# Designing a Minibinder for a Rieske Protein

The target is a Rieske (2Fe-2S) protein from a Chloroflexota bacterium.

Target sequence: MFSQAPTTLNEYYLCPLSELQAKGVLAIEIEHPKYRGWEIAVFWDGERIGTLENFCPHQGAMLSWGTIEPGQVICPLHSAIFDIVTGECLDRYTYDAVAFETFVRGDEVWARLPGRPLHQR

Starting binder sequence, 65 residues: DRRLNLRDLSRLERAILQLLRFERSGSDAREFVERGSKFFTPEELAEIFAEAPRFRDRYREIFGR

Every structure and every outcome below is computed, not measured: the effect of each sequence change is inferred from how a structure prediction model judges the interface.

## The opening loop, helix 1 and the turn after helix 2

The first candidate carries R7K, in the binder's loop ahead of helix 1. The predicted verdict on R7K is reduced binding, by a clear margin. The starting design is not placed on the target with any confidence, and neither is this variant, so there are no reliable contacts to explain the drop. Lysine keeps arginine's positive charge, so net charge alone does not account for it. The starting design remains the current lead.

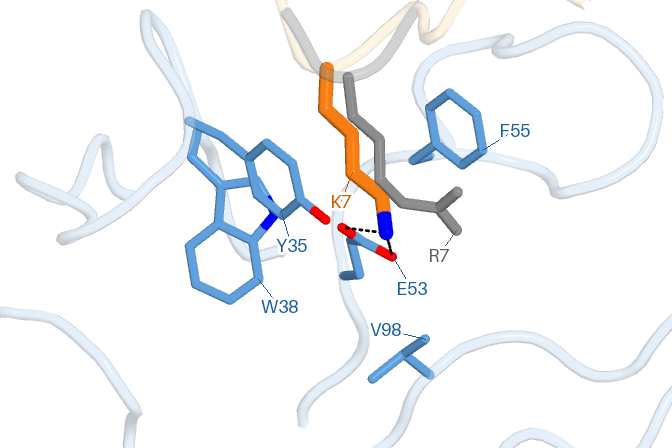
R7K in close-up, with the old side chain in gray, the new one in orange and target residues Y35, W38, E53, F55 and V98 in blue. In every panel, a dashed line is a polar contact in that particular model; only those that persist from model to model count as bonds in the text.

The next candidate pairs R11K with A15I, both in the binder's helix 1. Engagement of the target by the R11K, A15I variant is predicted to wane, again plainly. The model still settles on no trustworthy placement before or after, so the contacts cannot say which replacement matters. The lead is unchanged.

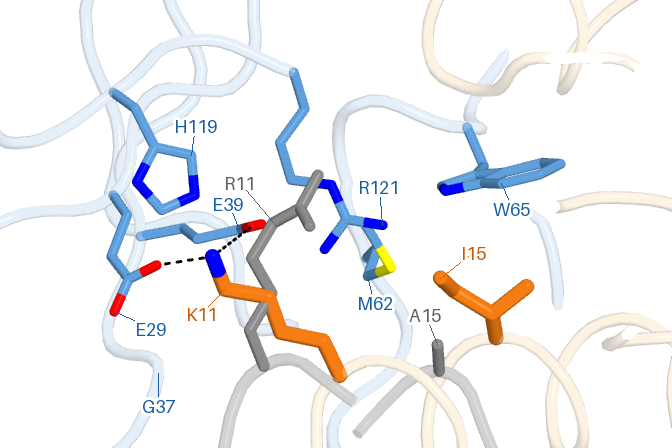
R11K and A15I in close-up, with target residues E29, G37, E39, M62, W65, H119 and R121.

F40Y comes next, in the loop that follows helix 2 of the binder. Here's what F40Y is predicted to do to this binder: it lowers affinity, clearly. The replacement adds a hydroxyl to an aromatic ring, but with no dependable pose on either side, the cause stays open. The starting design is still the lead.

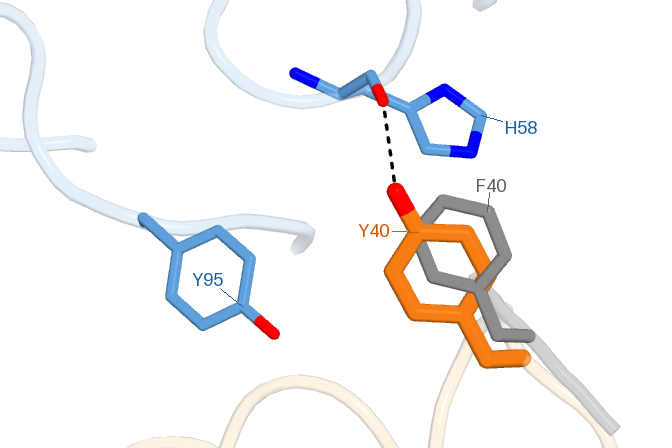
F40Y in close-up, the old binder laid onto the new pose, with target residues H58 and Y95.

The following candidate carries R21M, near the end of the binder's helix 1. The verdict on R21M is improved binding, and the predicted gain is large. The binder now has a confident placement, in which M21 rests against the target's Q59 and L77. A likely reason is that an uncharged, mostly nonpolar side chain suits L77 better than a charged arginine does. R21M becomes the current lead.

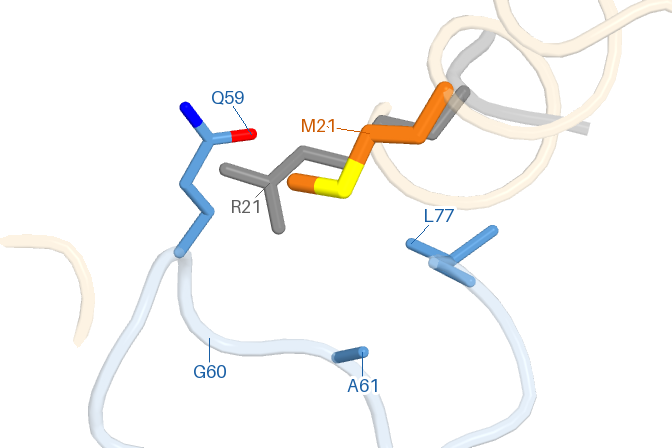
R21M in close-up, with target residues Q59, G60, A61 and L77.

## Helix 3, the opening loop and the middle of helix 1

F63V is in the binder's helix 3. Engagement of the target by the F63V variant is predicted to wane, by a clear margin. In the lead, F63 lies against the target's Q59; V63 makes no lasting contact with the target. Valine is much smaller than phenylalanine, which probably leaves Q59 uncovered. The replacement is dropped.

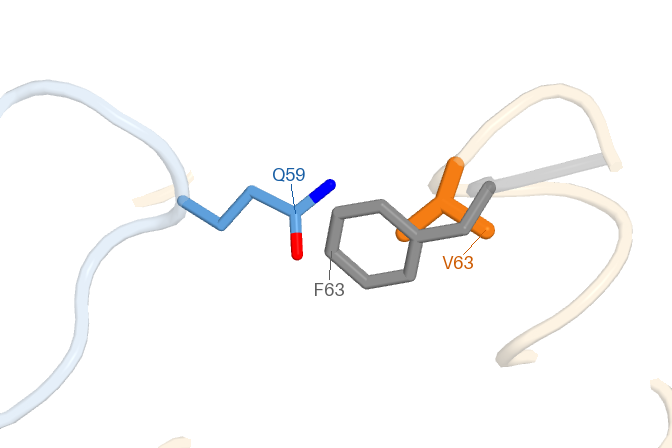
F63V in close-up, with target residue Q59.

D8E returns to the binder's opening loop. Here's what D8E is predicted to do to this binder: it keeps affinity about the same. D8 only grazes the target's K34, Y35 and R36, while E8 settles against Y35. Both side chains are acidic, which may be why this basic stretch of the target accepts either. The lead keeps D8.

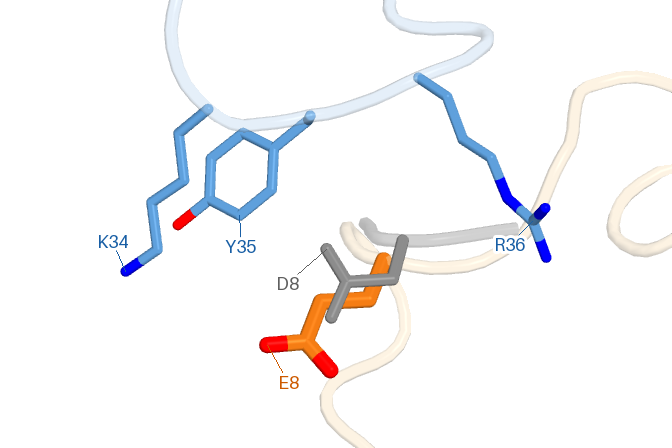
D8E in close-up, with target residues K34, Y35 and R36.

Q18Y sits midway along the binder's helix 1. The predicted verdict on Q18Y is greatly reduced binding. In the lead, Q18 nestles against the target's A61, M62 and W65, and its side chain hydrogen-bonds to the backbone of M62. With Y18 the confident placement disappears altogether. Tyrosine is bulkier and lacks glutamine's amide, so it probably cannot fill the same role. The lead stands.

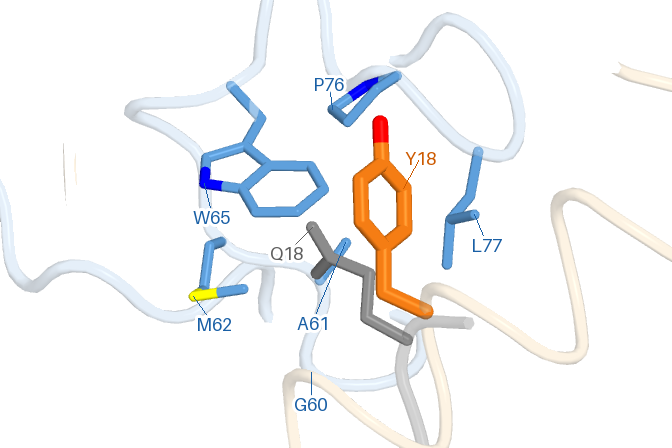
Q18Y in close-up, with target residues G60, A61, M62, W65, P76 and L77.

## The opening loop and both ends of helix 1

This candidate combines R7M in the opening loop, F22Y near the end of helix 1 and S27I in the loop after it. Engagement of the target by the R7M, F22Y, S27I variant is predicted to intensify, by a clear margin.

R7 had touched the target's Y35 and F55 and formed a salt bridge with E53. M7 gives up that salt bridge but reaches Y35, G37, W38, E53, F55 and P117, and its backbone pairs with the backbones of R36 and G37. Y22 keeps F22's contact with L77 but loses W65, while I27 gains L77, which S27 did not touch. Elsewhere, the binder's L9 and R14 pick up hydrogen bonds to G37, and R11 no longer rests against E39. The added nonpolar contact at positions 7 and 27 plausibly helps, but the three replacements are not separated. All three carry forward.

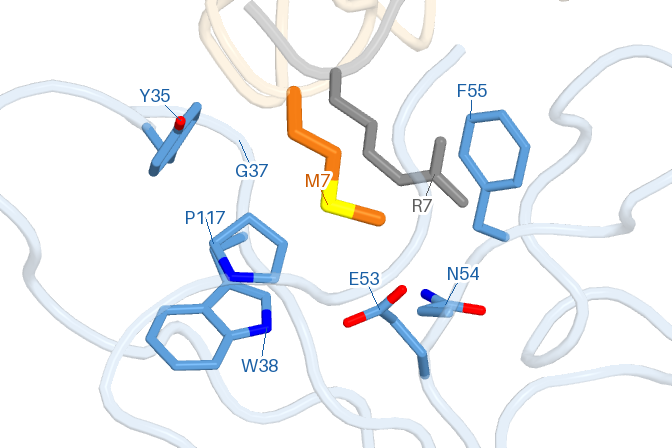
R7M in close-up, with target residues Y35, G37, W38, E53, N54, F55 and P117.

The next candidate brings L6I and D8E together in the opening loop. Here's what L6I with D8E is predicted to do to this binder: it raises affinity, clearly. I6 stays against the target's F55, just as L6 did. E8 keeps the hydrogen bond from its backbone to R36, and adds contact with K34 and Y35 and a salt bridge with K34. That opposite-charge pairing may contribute, though D8E alone made little difference in an earlier lead, and L6I is never tested by itself. Both replacements join the current lead.

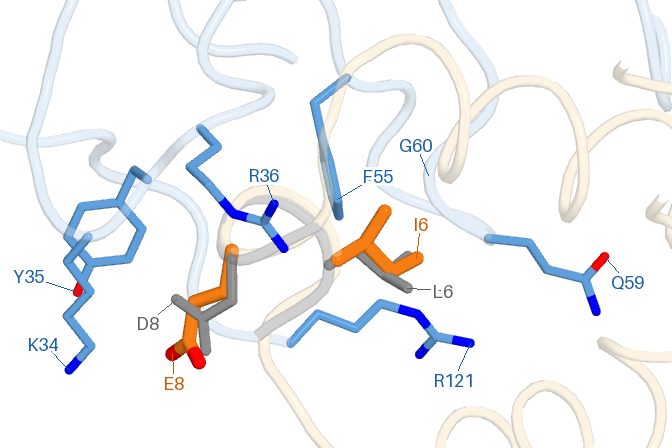
L6I and D8E in close-up, with target residues K34, Y35, R36, F55, Q59, G60 and R121.

I6N, M7R and E13D arrive together, two in the opening loop and one in helix 1. The predicted verdict on this trio is greatly reduced binding. N6 still meets the target's F55. R7 regains the salt bridge with E53 but loses the backbone pairing with R36 and G37, along with contact to G37, W38 and P117. D13 loses E13's salt bridge with R36, and the unchanged E8 loses its hold on K34 and R36. One regained charge pair apparently does not offset these losses, but blame cannot be divided among the three. The lead is kept.

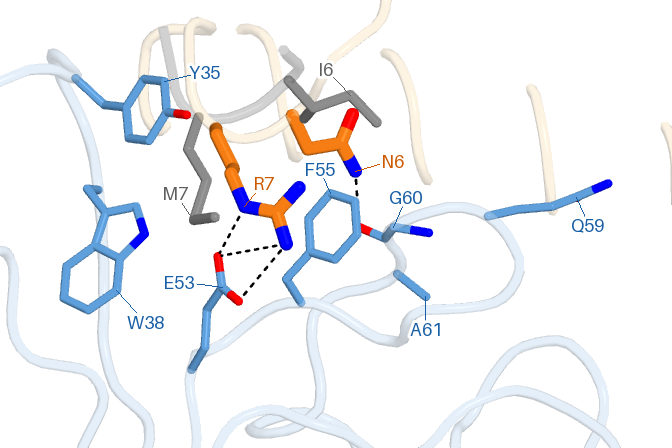
I6N and M7R in close-up, with target residues Y35, W38, E53, F55, Q59, G60 and A61.

R11Q and R14H in helix 1 are joined by R65E at the binder's last residue. Engagement of the target by the R11Q, R14H, R65E variant is predicted to wane severely. In the lead, R11 forms salt bridges with the target's E29 and E39. The R14 side chain hydrogen-bonds to the backbones of G37, N54 and G60, and R65 merely brushes Q59. No confident placement survives. Losing R11's positive charge beside two acidic residues is a likely factor, but the replacements are not isolated. The lead holds.

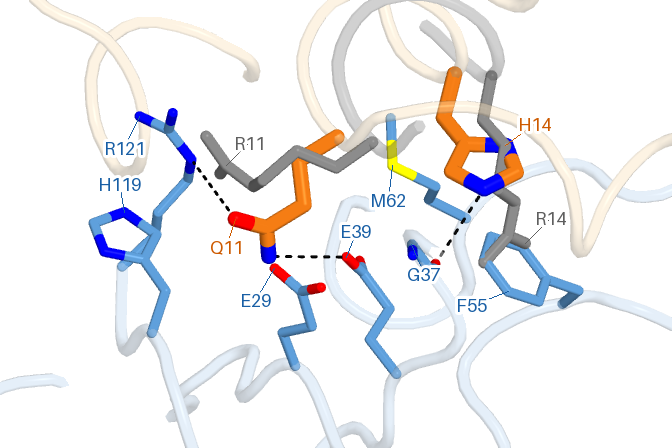
R11Q and R14H in close-up, with target residues E29, G37, E39, F55, M62, H119 and R121.

## Helix 2 and the loops around helix 1

F32L lies in the binder's helix 2. Here's what F32L is predicted to do to this binder: it lowers affinity, by a large margin. F32 sits against the target's W65, and with L32 the confident placement is gone. Leucine is nonpolar too, so greasiness alone seems insufficient; the aromatic ring may be what W65 favors. F32 stays.

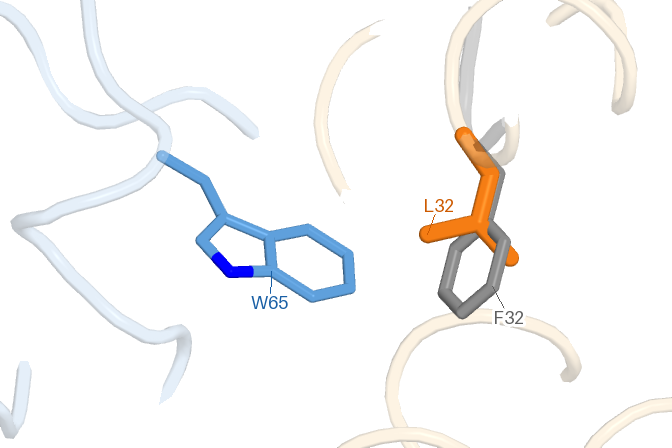
F32L in close-up, with target residue W65.

I27T, in the loop after helix 1, is paired with G36A in helix 2. The predicted verdict on I27T with G36A is reduced binding, by a clear margin. T27 loses I27's contact with the target's L77, whereas A36 gains firmer contact with W65. The binder's R14 and A15 also gain contacts, with M62 and W65, but Q18 loses contact with M62 and R35 loses its hydrogen bond to T67. Threonine's greater polarity may suit L77 poorly, though the pair is not separated. Neither replacement is kept.

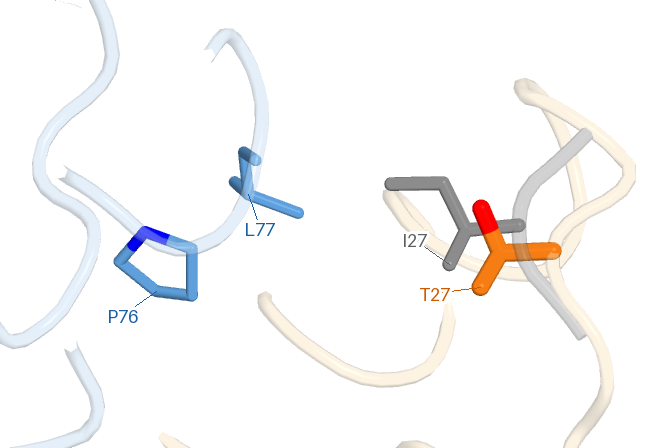
I27T in close-up, with target residues P76 and L77.

F32K revisits helix 2. Engagement of the target by the F32K variant is predicted to wane severely. F32's contact with the target's W65 is lost along with the confident placement. Lysine swaps an aromatic ring for a flexible, charged chain, probably a poor partner for W65. The lead is unchanged.

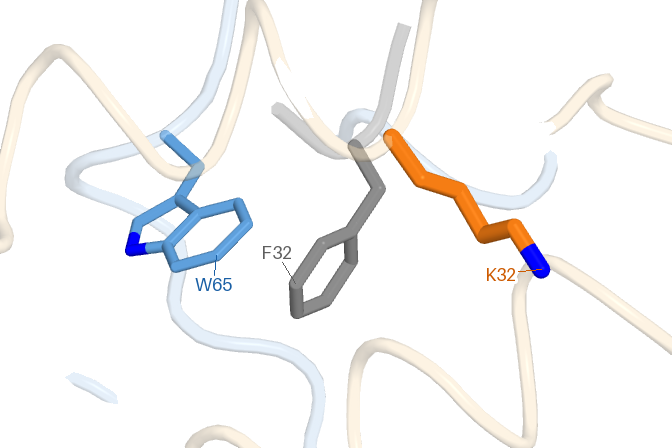
F32K in close-up, the variant laid onto the earlier design's pose, with target residue W65.

R3S and L9M in the opening loop come with R14F in helix 1. Here's what this trio is predicted to do to the binder: it lowers affinity, by a large margin. R3 only skims the target's R121, and L9 pairs with G37 backbone to backbone. R14 supplies side-chain hydrogen bonds to the backbones of G37, N54 and G60. Phenylalanine cannot make such bonds with its side chain, a plausible part of the loss of any confident placement, but the three act together. The lead remains.

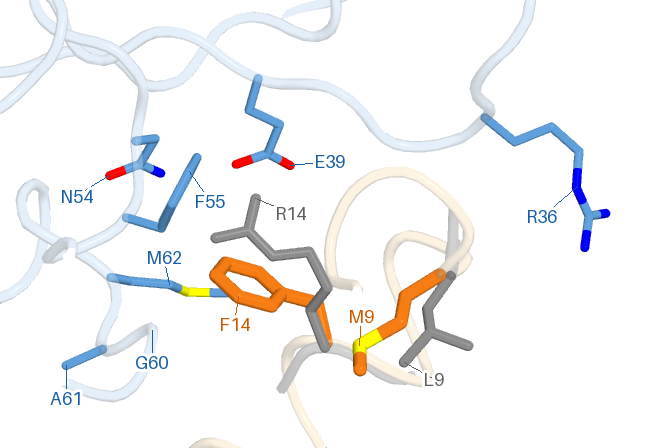
L9M and R14F in close-up, with target residues R36, E39, N54, F55, G60, A61 and M62.

R3W in the opening loop is combined with F39L in helix 2. The predicted verdict on R3W with F39L is greatly reduced binding. W3 finds no lasting contact. F39 touches the target's A27, S64 and W65, while L39 keeps only W65. The smaller side chain may cover less of this patch, though R3W could also play a part. Both are set aside.

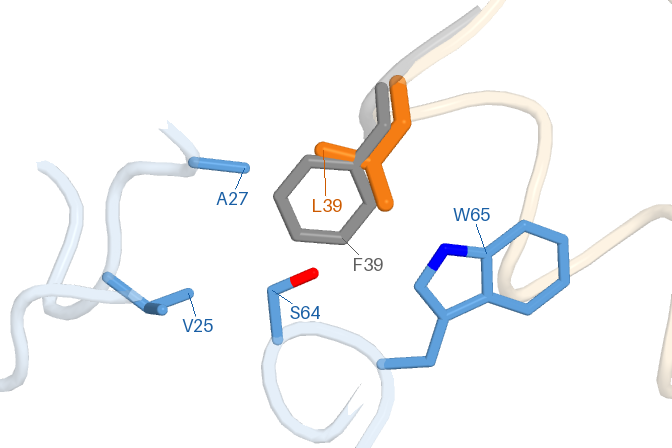
F39L in close-up, with target residues V25, A27, S64 and W65.

F39M tests the same helix 2 position alone. Engagement of the target by the F39M variant is predicted to wane, plainly. M39 holds S64 and W65 but loses A27, and the binder's R11 loses its salt bridge with E29. Methionine lacks the aromatic ring, which may weaken the fit here. F39 is retained.

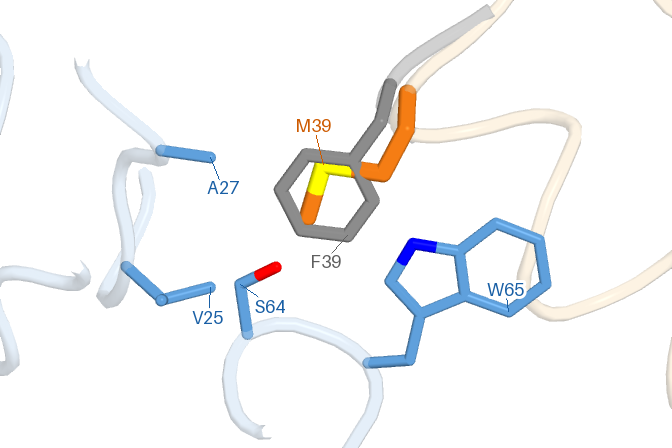
F39M in close-up, with target residues V25, A27, S64 and W65.

The best design overall is therefore the one carrying L6I, R7M, D8E, R21M, F22Y and S27I, with a large predicted gain over the start.

Final binder sequence: DRRLNIMELSRLERAILQLLMYERSGIDAREFVERGSKFFTPEELAEIFAEAPRFRDRYREIFGR

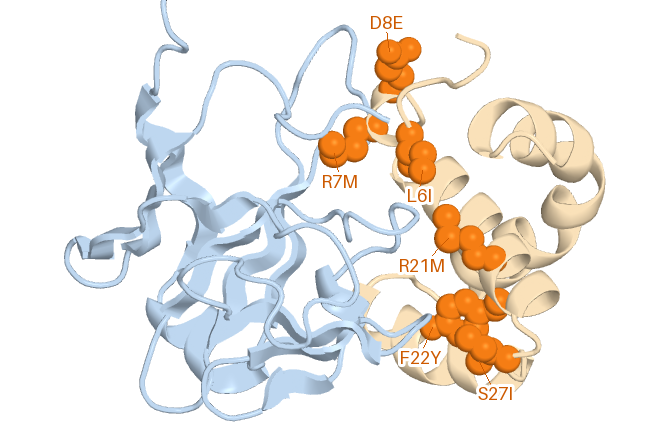
The whole final complex, with the target in pale blue, the binder in pale orange and the side chains that differ from the start as orange spheres.

## What this target wants from a binder

The predictions favor an aromatic anchor on the target's W65. Phenylalanine at binder position 32 is the clearest case, since leucine and lysine each cost a great deal alone. Position 39 also favors phenylalanine: methionine alone is worse, and leucine fares badly alongside R3W. Position 63 favors phenylalanine over the smaller valine, against Q59.

Around L77, nonpolar side chains look best. Methionine at 21 is well supported by a single replacement; isoleucine at 27 is less certain, because it was only tested in company.

In the opening loop, methionine at 7 accompanies broad contact and backbone pairing with R36 and G37, although its own share of the gain is unresolved. An acidic residue at 8 suits the basic K34 and R36, with glutamate at least as good as aspartate.

Along helix 1, the predictions favor keeping glutamine at 18, where tyrosine is very costly. Arginines at 11 and 14 pair with E29 and E39 and with the target's backbone, respectively. Every combination that altered either one did worse, but none isolates it.

What to avoid, then, is trimming or charging the aromatic contacts at W65, putting bulk at position 18, and giving up charge pairs or backbone hydrogen bonds without a replacement for them.